The target was a gamma-glutamylcyclotransferase from Aliidongia, and the site was a largely helical surface near the C-terminal end of the chain shown here.

Target sequence: MTTPRRYFAYGSNIVARQMTHRCPAARAVGHARLDGWRFRIMTRGFATIVPDPAAHVLGVVWALTPDCETALDRYEGVARSLYLKHEIPVEGFDTLVYVASDEAPGAPKPGYLEAIIAAAVERAFAPDYVAAELLPWLAR

The binder was a nanobody, which began as: QVQLQESGGGLVQAGGSLRLSCAASGNIDSNWLMGWYRQAPGKEREFVAGILRRRIFYADSVKGRFTISRDNAKNTVYLQMNSLKPEDTAVYYCAAFSFGYYRSYWGQGTQVTVSS

Folding the sequences together gives this model.
């Protein structure tokens, strides 16, 4: 295990305090852009991404230990196929991304999207991204 | 508890201006996201503008024409709408989102009608 696992977070795991709680050994690498995907709140009220060649997703790249990946797999319900593991190039590097098996749009769980938006603002994500891709979901 | 009351809607000709106001009652401070959303007939409610502390957000369709502002002394949020187009016709809703209480609050809406 000589190379850390790269993980791209676009949902609640962009919230630093939450990610530290779930994965204490994870290290933030930086912010990144994933082209060809669009942010969505799916029917269970949580974040996912769906293919969209005209869109992009902003997020945080984390370096994971094997124990961190195991913990995230449990949180994401990988064994129950709630989220599926993808390997996607993010800015030129193969990167783990969790994508929900359910792509249908829904309403966000109370407080969930607000936490993501607060973190995106604190991380200085582009205001146009927040306005176009995150804030509309607060009306659902 | 928080209550939001919109005012300032009405009928205006294309190219005209309106100023919407949202008076808030209750414990709202600058750490809440305050915003304007709108809903045209047959369409889903869409984001228009938002303000969180000093950070301001606009939908692409209104950039350069609409300005959101806040008057903390009056506990009021404003939407100045200039260069209005018929496509801006909608019910405009004020909204407040608390990160600490996991709650959203909505006004009852004010009608804006832009005639050509």
């Amino acid at each position: 295990m000589t190379t850390p696992r790269r993980y791209f977070a676009y949902g609640s795991n962009i919230v630093a305090r939450q990610m530290t709680h779930r994965c204490p050994a994870a290290r933030a690498v930086g912010h990144a852009r994933l082209d060809g995907w669009r942010f969505r709140i799916m029917t269970r009220g949580f974040a996912t991404i769906v293919p969209d060649p005209a869109a992009h997703v902003l997020g945080v790249v984390w370096a994971l230990t094997p124990d961190c990946e195991t913990a995230l797999d449990r949180y994401e319900g990988v064994a129950r196929s709630l989220y599926l593991k993808h390997e996607i190039p993010v800015e030129g590097f193969d990167t783990l991304v969790y994508v929900a098996s359910d792509e249908a749009p829904g309403a966000p769980k109370p407080g969930y999207l607000e936490a993501i938006i607060a973190a995106a603002v604190e991380r200085a994500f582009a205001p146009d991204y927040v306005a176009a891709e995150l804030l509309p979901w607060l009306a659902r | 508890q928080v209550q939001l009351q919109e005012s300032g809607g009405g009928l205006v000709q294309a190219g005209g201006s309106l100023r919407l106001s949202c008076a808030a009652s209750g414990n709202i401070d600058s750490n809440w996201l305050m915003g304007w959303y709108r809903q045209a007939p047959g369409k889903e409610r869409e984001f228009v503008a938002g303000i969180l502390r000093r950070r301001i957000f606009y939908a692409d369709s209104v950039k350069g024409r609409f300005t959101i502002s806040r008057d903390n002394a009056k506990n009021t949020v404003y939407l100045q709408m200039n260069s209005l187009k018929p496509e801006d016709t909608a019910v405009y809703y004020c909204a407040a989102f608390s990160f600490g209480y996991y709650r959203s609050y909505w006004g009852q809406g004010t009608q804006v009608t832009v005639s050509s």

All structures were computed, and each outcome came from comparing predicted interfaces, with nothing measured. Residues are numbered sequentially along each chain, without an antibody numbering scheme.

The target offered a nonpolar patch that included I117, A118, V121, P127, V130, A131, L135, L138 and A139, along with the charged E114, D128 and R140. The starting nanobody met it with its CDR2 and CDR3 loops and several framework residues. It served as the first working design, meaning the best so far, from which each new design was made and against which it was judged.

After L33V, in CDR1, the binder was predicted to hold the target more loosely than the working design did. L33 had only grazed the target's L135 and L138. Valine is shorter and may have fallen out of reach of them, but the variant could not be placed reliably enough to tell.

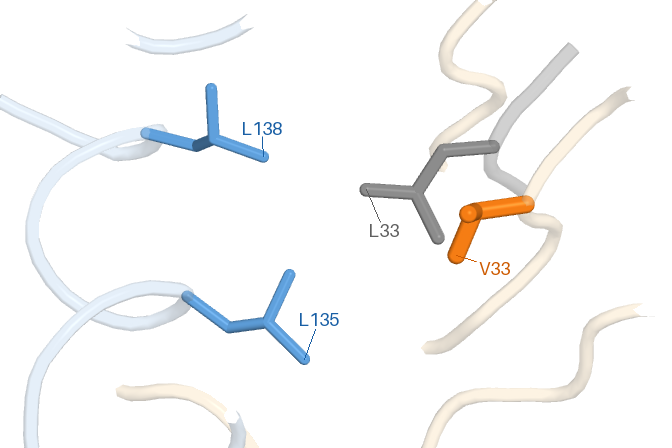
L33V is shown with the old side chain in gray, the new one in orange and the target's L135 and L138 in blue. The close-ups each come from a single predicted structure, whose polar contacts are dashed; some don't hold up in repeat predictions, and the text doesn't count them.

For F97Y, F99W and Y102F together, all in CDR3, the binding prediction was a large loss. F97 had rested on the target's L138, F99 on its E114 and A118, and Y102 on its G111. Each position stayed aromatic, yet no dependable arrangement of the complex emerged, and no single change could be blamed.

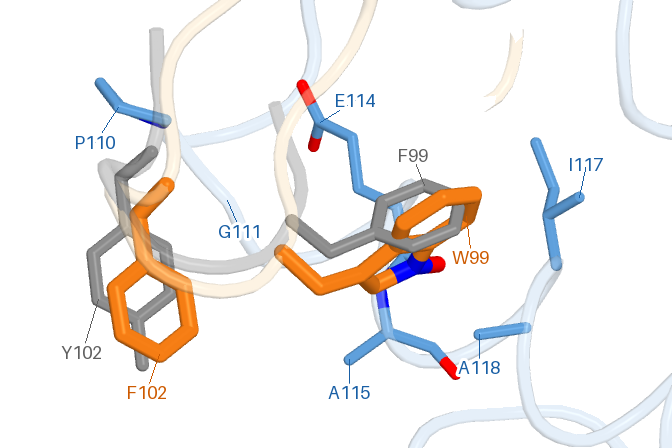
F99W and Y102F are shown near target residues including G111, E114 and A118.

In the modelled complex, the design carrying F57M, Y58G and F97Y was predicted to bind far less favorably than the working design. In CDR2, F57 had covered the target's P127, V130, A131 and L135, while Y58 brushed A131. Removing both rings may have cost packing and loosened the loop, but F97Y came with them, and the new geometry was uncertain.

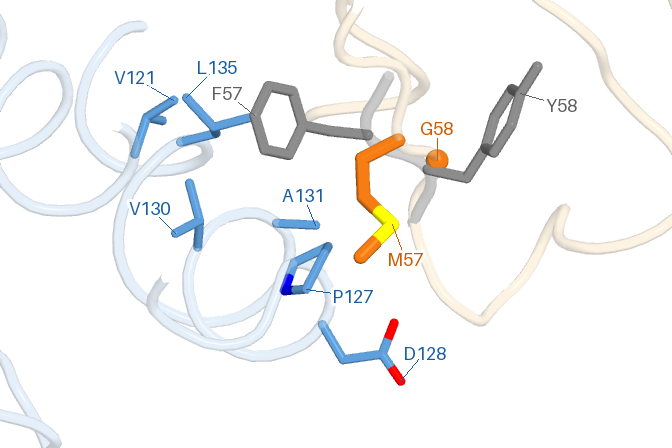
F57M and Y58G are laid onto the earlier pose, beside the target's P127, V130, A131 and L135.

After S104T, in CDR3, the binder was predicted to grip the target more tightly. Serine had made no lasting contact, whereas threonine formed a hydrogen bond to the target's E114. Its extra methyl group may have helped orient the hydroxyl. Nearby, F97 gained contact with the target's E114 and I117, and F99 traded E114 for the target's V121, which the binder's L52 released. This became the working design.

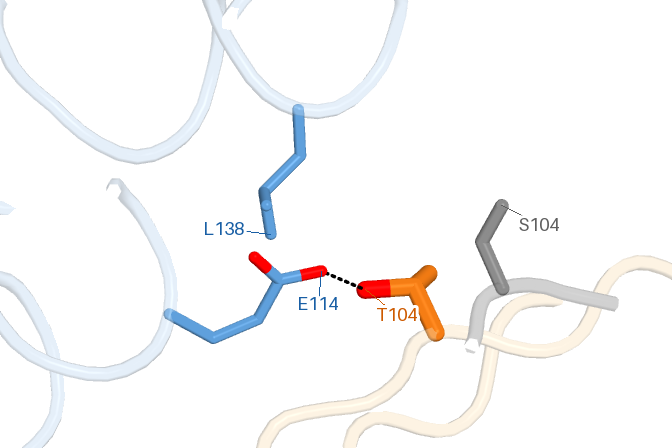
S104T is shown with the target's E114 and L138.

The binding prediction for F57Y, F99Y and T104I was a loss. Y57 lay against the target's P127 and D128, away from V130, A131 and L135. Y99 kept the target's V121 but lost A118, and I104 exchanged the E114 hydrogen bond for contact with L138. The whole binder shifted, moving the hydrogen bond of framework Y37 from the target's backbone at L135 to that at A131.

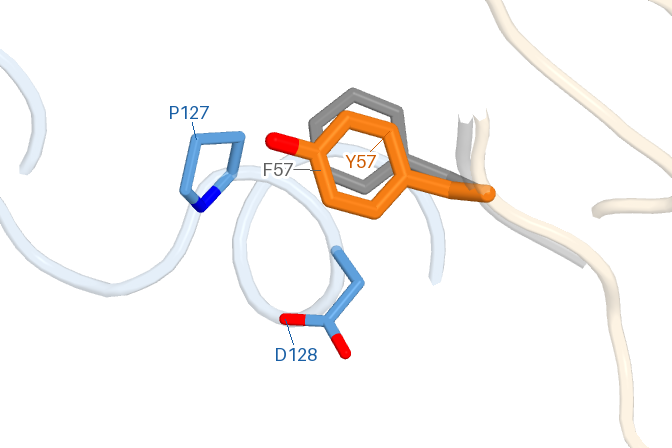
F57Y is shown by the target's P127 and D128, with the old binder laid onto the new pose.

In simulations of the complex, the Y58F design was predicted to bind more favorably than the working design. With or without its hydroxyl, this CDR2 ring only skimmed the target's A131, so its contacts did not explain the gain. Y58F joined S104T in the working design.

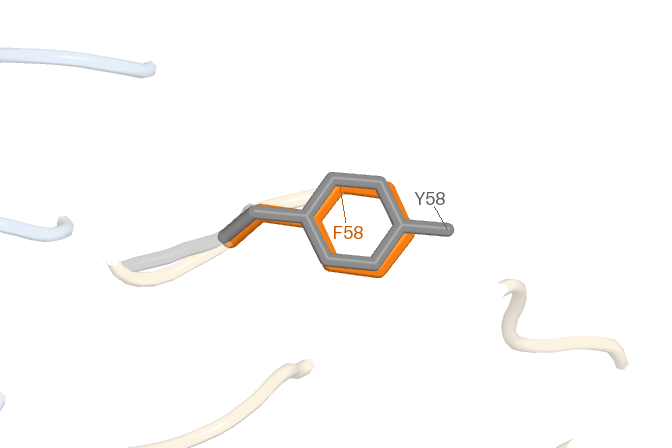
Y58F is shown with no target residue close enough to be drawn.

With F99L, the binder was expected to hold on more loosely than the working design. Leucine kept the contact that phenylalanine had with the target's A118, and the binder's R55 settled against the target's V121. The smaller side chain may have filled the space less well among the neighbors it had in this design.

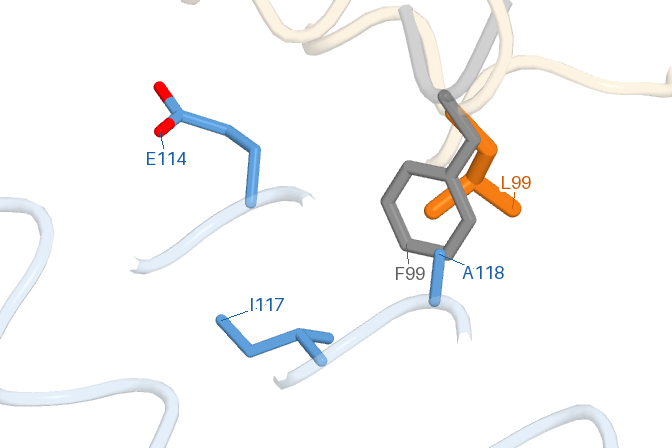
F99L is shown with the target's E114, I117 and A118.

The computed verdict on Y102W was a large loss of binding. In the working design, Y102 lay across the target's G111, E114 and A115, but tryptophan retained only A115. Glycine and alanine leave a shallow surface where a ring can lie close to the backbone, and the larger double ring apparently fitted it poorly.

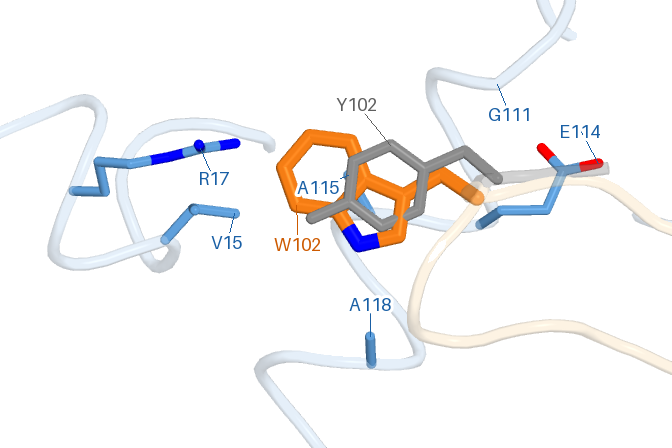
Y102W is shown among target residues including G111, E114 and A115.

Modelled with the target, the F97Y design was expected to bind far less favorably than the working design. Tyrosine kept the target's L138 and also reached E114 and I117, while the binder's E44 gained a salt bridge to the target's R140. Added contacts therefore did not guarantee a better prediction. One plausible cost was burying a hydroxyl beside nonpolar side chains without a hydrogen-bond partner.

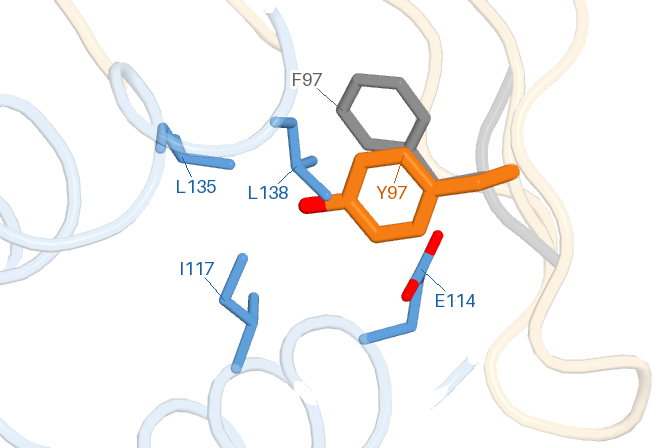
F97Y is shown with the target's E114, I117, L135 and L138.

After F58W, Y102W and R103F, the predicted hold on the target was much looser. Binder positions 58 and 103 remained at the fringe, near the target's A131 and E114 respectively. W102 touched the target's E114 and A115 but again missed G111. That echoed Y102W alone, although the other changes may also have contributed.

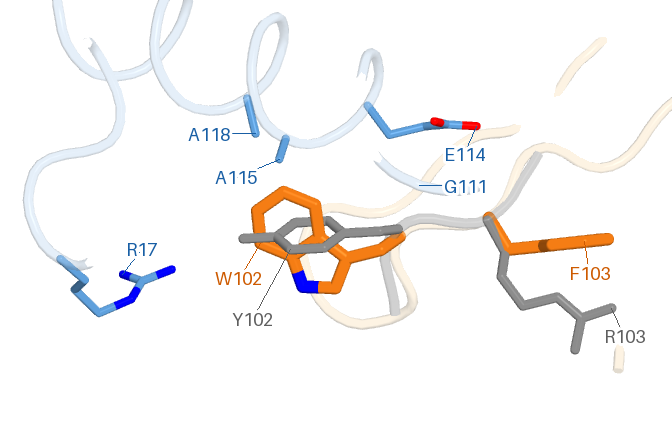
Y102W and R103F are shown near the target's R17, G111, E114 and A115.

For R55K, F99W and T104I, the prediction was a steep loss of binding. R55, in CDR2, had donated hydrogen bonds to the target's backbone at V121 and F125, F99 had met its A118, and T104 had bonded to its E114. Lysine offers fewer donor groups, tryptophan needs more room and isoleucine has no hydroxyl, but the complex was too uncertain to show which mattered.

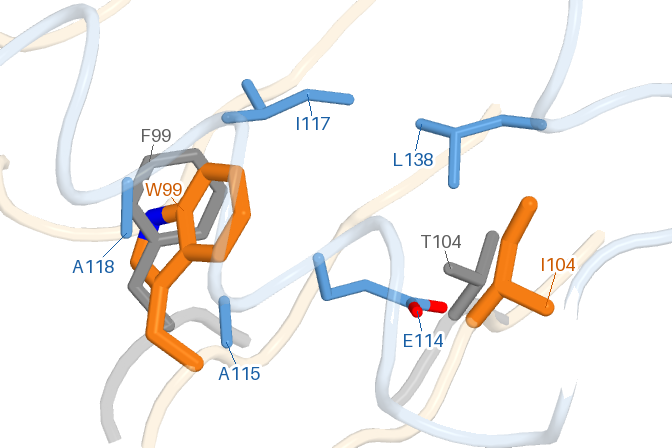
F99W and T104I are laid onto the earlier pose, near the target's E114, A118 and L138.

In simulation, the design with T104I alone was predicted to bind far less favorably than the working design. Isoleucine leaned on the target's L138 in place of the hydrogen bond to E114, and the binder's Y102 slipped off the target's G111. Threonine and isoleucine both branch at the beta carbon, so branching was evidently not enough, and the hydroxyl probably mattered.

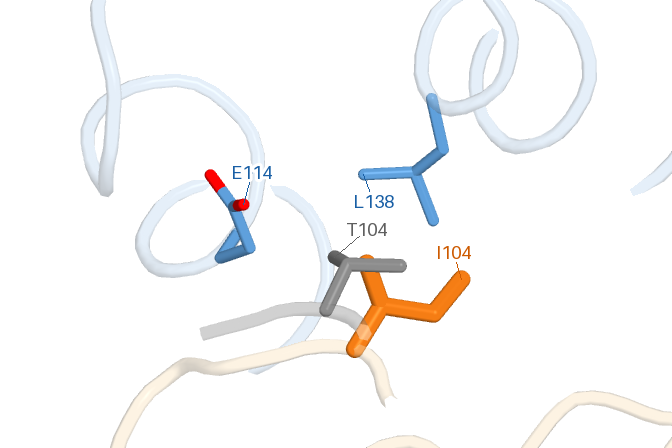
T104I is shown with the target's E114 and L138.

After Y102K, the binder was predicted to hold on much more weakly. Lysine might have paired with the target's acidic E114, but no salt bridge appeared. It kept only the target's A115, giving up G111 and E114, which suggested that a flexible charged chain could not replace the flat face of tyrosine.

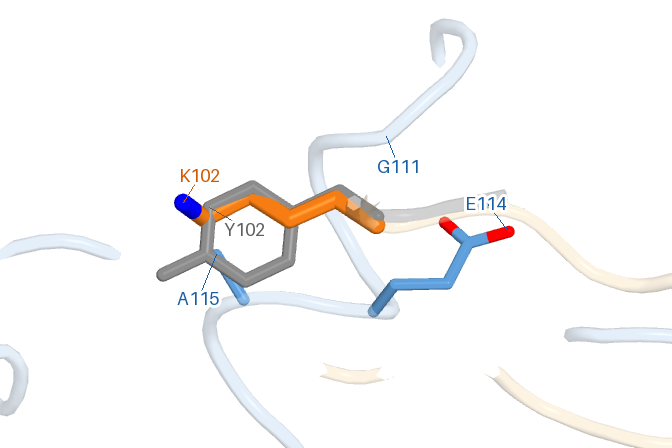
Y102K is shown with the target's G111, E114 and A115.

The computed verdict on F57Y, F97I and F99L was a large gain in binding. Y57 kept the target's P127, V130 and L135 and exchanged V121 for A131. I97 still met the target's L138, L99 reached its I117 as well as A118, and framework E44 formed the salt bridge to its R140.

F99L alone had been a loss, and F57Y had appeared in a losing combination, so context mattered. The smaller aliphatic side chains at 97 and 99 may have fitted the helical surface better as a pair, but no design isolated the source of the gain. All three changes entered the working design.

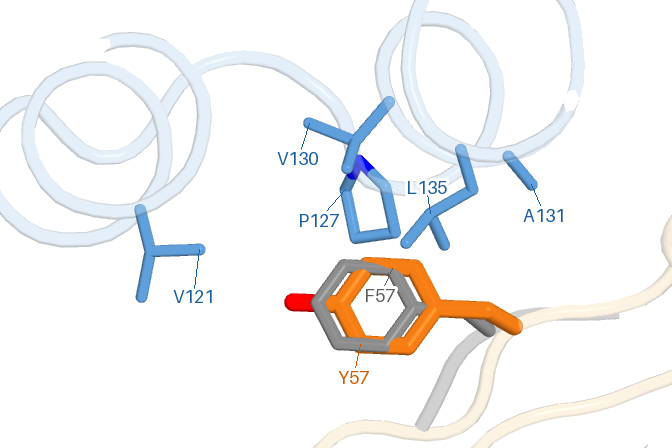
F57Y is shown with the target's V121, P127, V130, A131 and L135.

In the modelled complex, the design with Y57H, L99N and Y102L was expected to bind far less favorably than the new working design. It put more polar side chains where Y57 had covered the patch around the target's V130 and where L99 had met I117 and A118. It also removed the ring over the target's G111. Lost nonpolar packing was a reasonable guess, though no trustworthy placement was found.

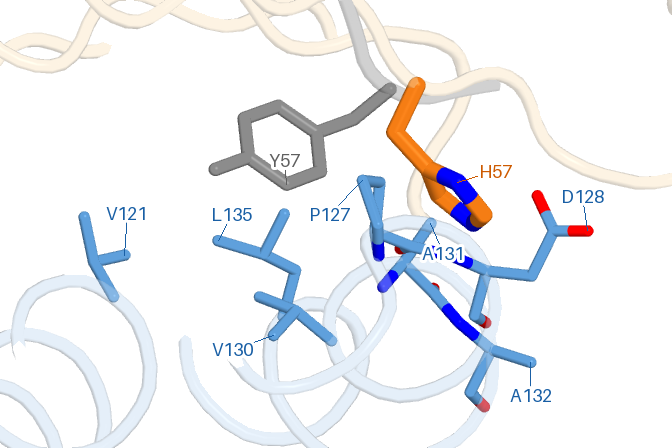
Y57H is laid onto the earlier pose, near the target's P127, V130, A131 and L135.

After R55T, the binder was expected to hold on about as tightly as the working design. By then R55 made only glancing contact with the target's V121 and A124, and threonine sat against P127 instead. The long, charged side chain seemed dispensable in this setting, but the change was not kept.

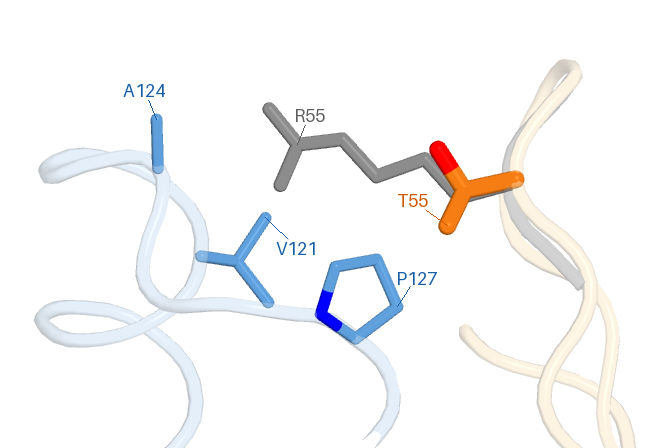
R55T is shown with the target's V121, A124 and P127.

The binding prediction for S98D, in CDR3, was essentially unchanged. Serine had lain just within reach of the target's E114, and aspartate made no consistent contact, perhaps keeping its negative charge clear of that glutamate. The working design retained serine.

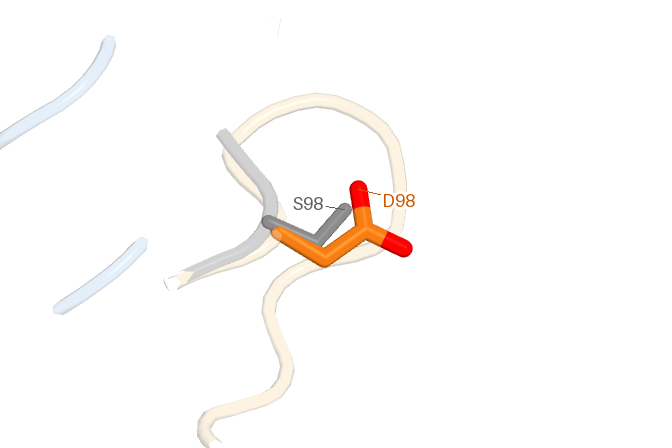
S98D is shown with no target residue near enough to appear.

In simulations, the I56L design was predicted to bind about as favorably as the working design. Both isomers made only slight contact with the target's P127, so this CDR2 position probably had little to gain from a different branching pattern. Isoleucine stayed.

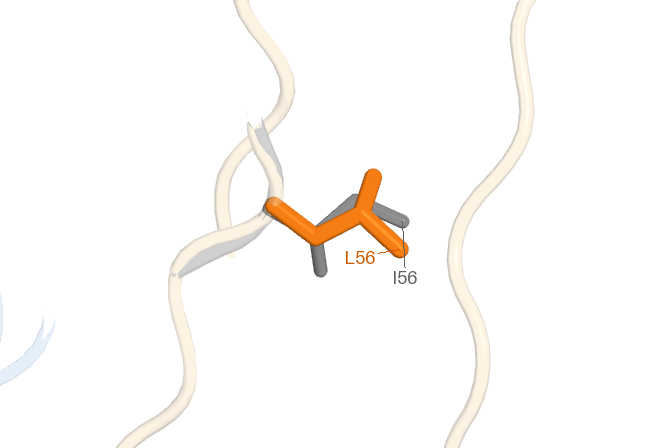
I56L is shown with no target residue within drawing range.

The best design overall carried F57Y, Y58F, F97I, F99L and S104T. It was predicted to bind far better than the starting nanobody, and its interface was modelled with confidence.

Final sequence: QVQLQESGGGLVQAGGSLRLSCAASGNIDSNWLMGWYRQAPGKEREFVAGILRRRIYFADSVKGRFTISRDNAKNTVYLQMNSLKPEDTAVYYCAAISLGYYRTYWGQGTQVTVSS

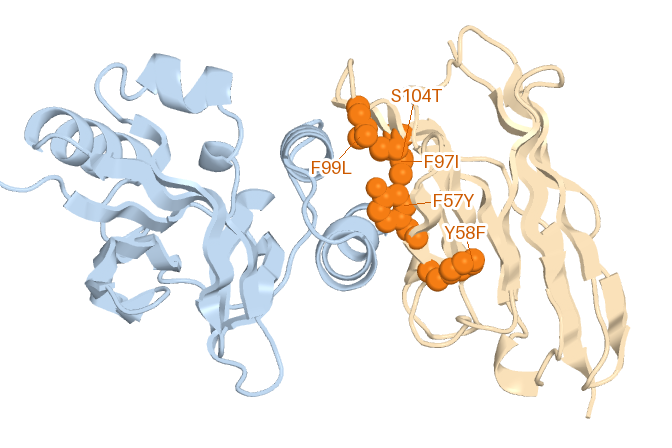
The final complex is shown with the target in pale blue, the binder in pale orange and the side chains that differ from the start as orange spheres.

Taken together, the predictions favored close nonpolar packing along the target's helices, supported by well-placed polar bonds. The framework supplied much of it. Y37 bonded to the backbone of the target's L135, F47 covered its A131, L135 and P136, and R45 and W106 met its A139. The binder's E44 and K63 formed salt bridges to the target's R140 and D128. None of these framework positions was varied, so their roles rested on contacts alone.

In the loops, the predictions favored a six-membered aromatic ring at 57 over the target's P127, V130, A131 and L135, phenylalanine at 58, and leucine over valine at 33. Alongside Y57, they favored medium-sized aliphatic residues at 97 and 99, against the target's L138, I117 and A118. They also preferred tyrosine at 102, spanning the target's G111, E114 and A115, and threonine at 104 to hydrogen bond with E114. Binder positions 55, 56 and 98 tolerated the single changes tried. The predictions argued against tyrosine at 97, tryptophan or lysine at 102, and isoleucine at 104, and, on the weaker evidence of combined changes, against rings larger than phenylalanine at 99.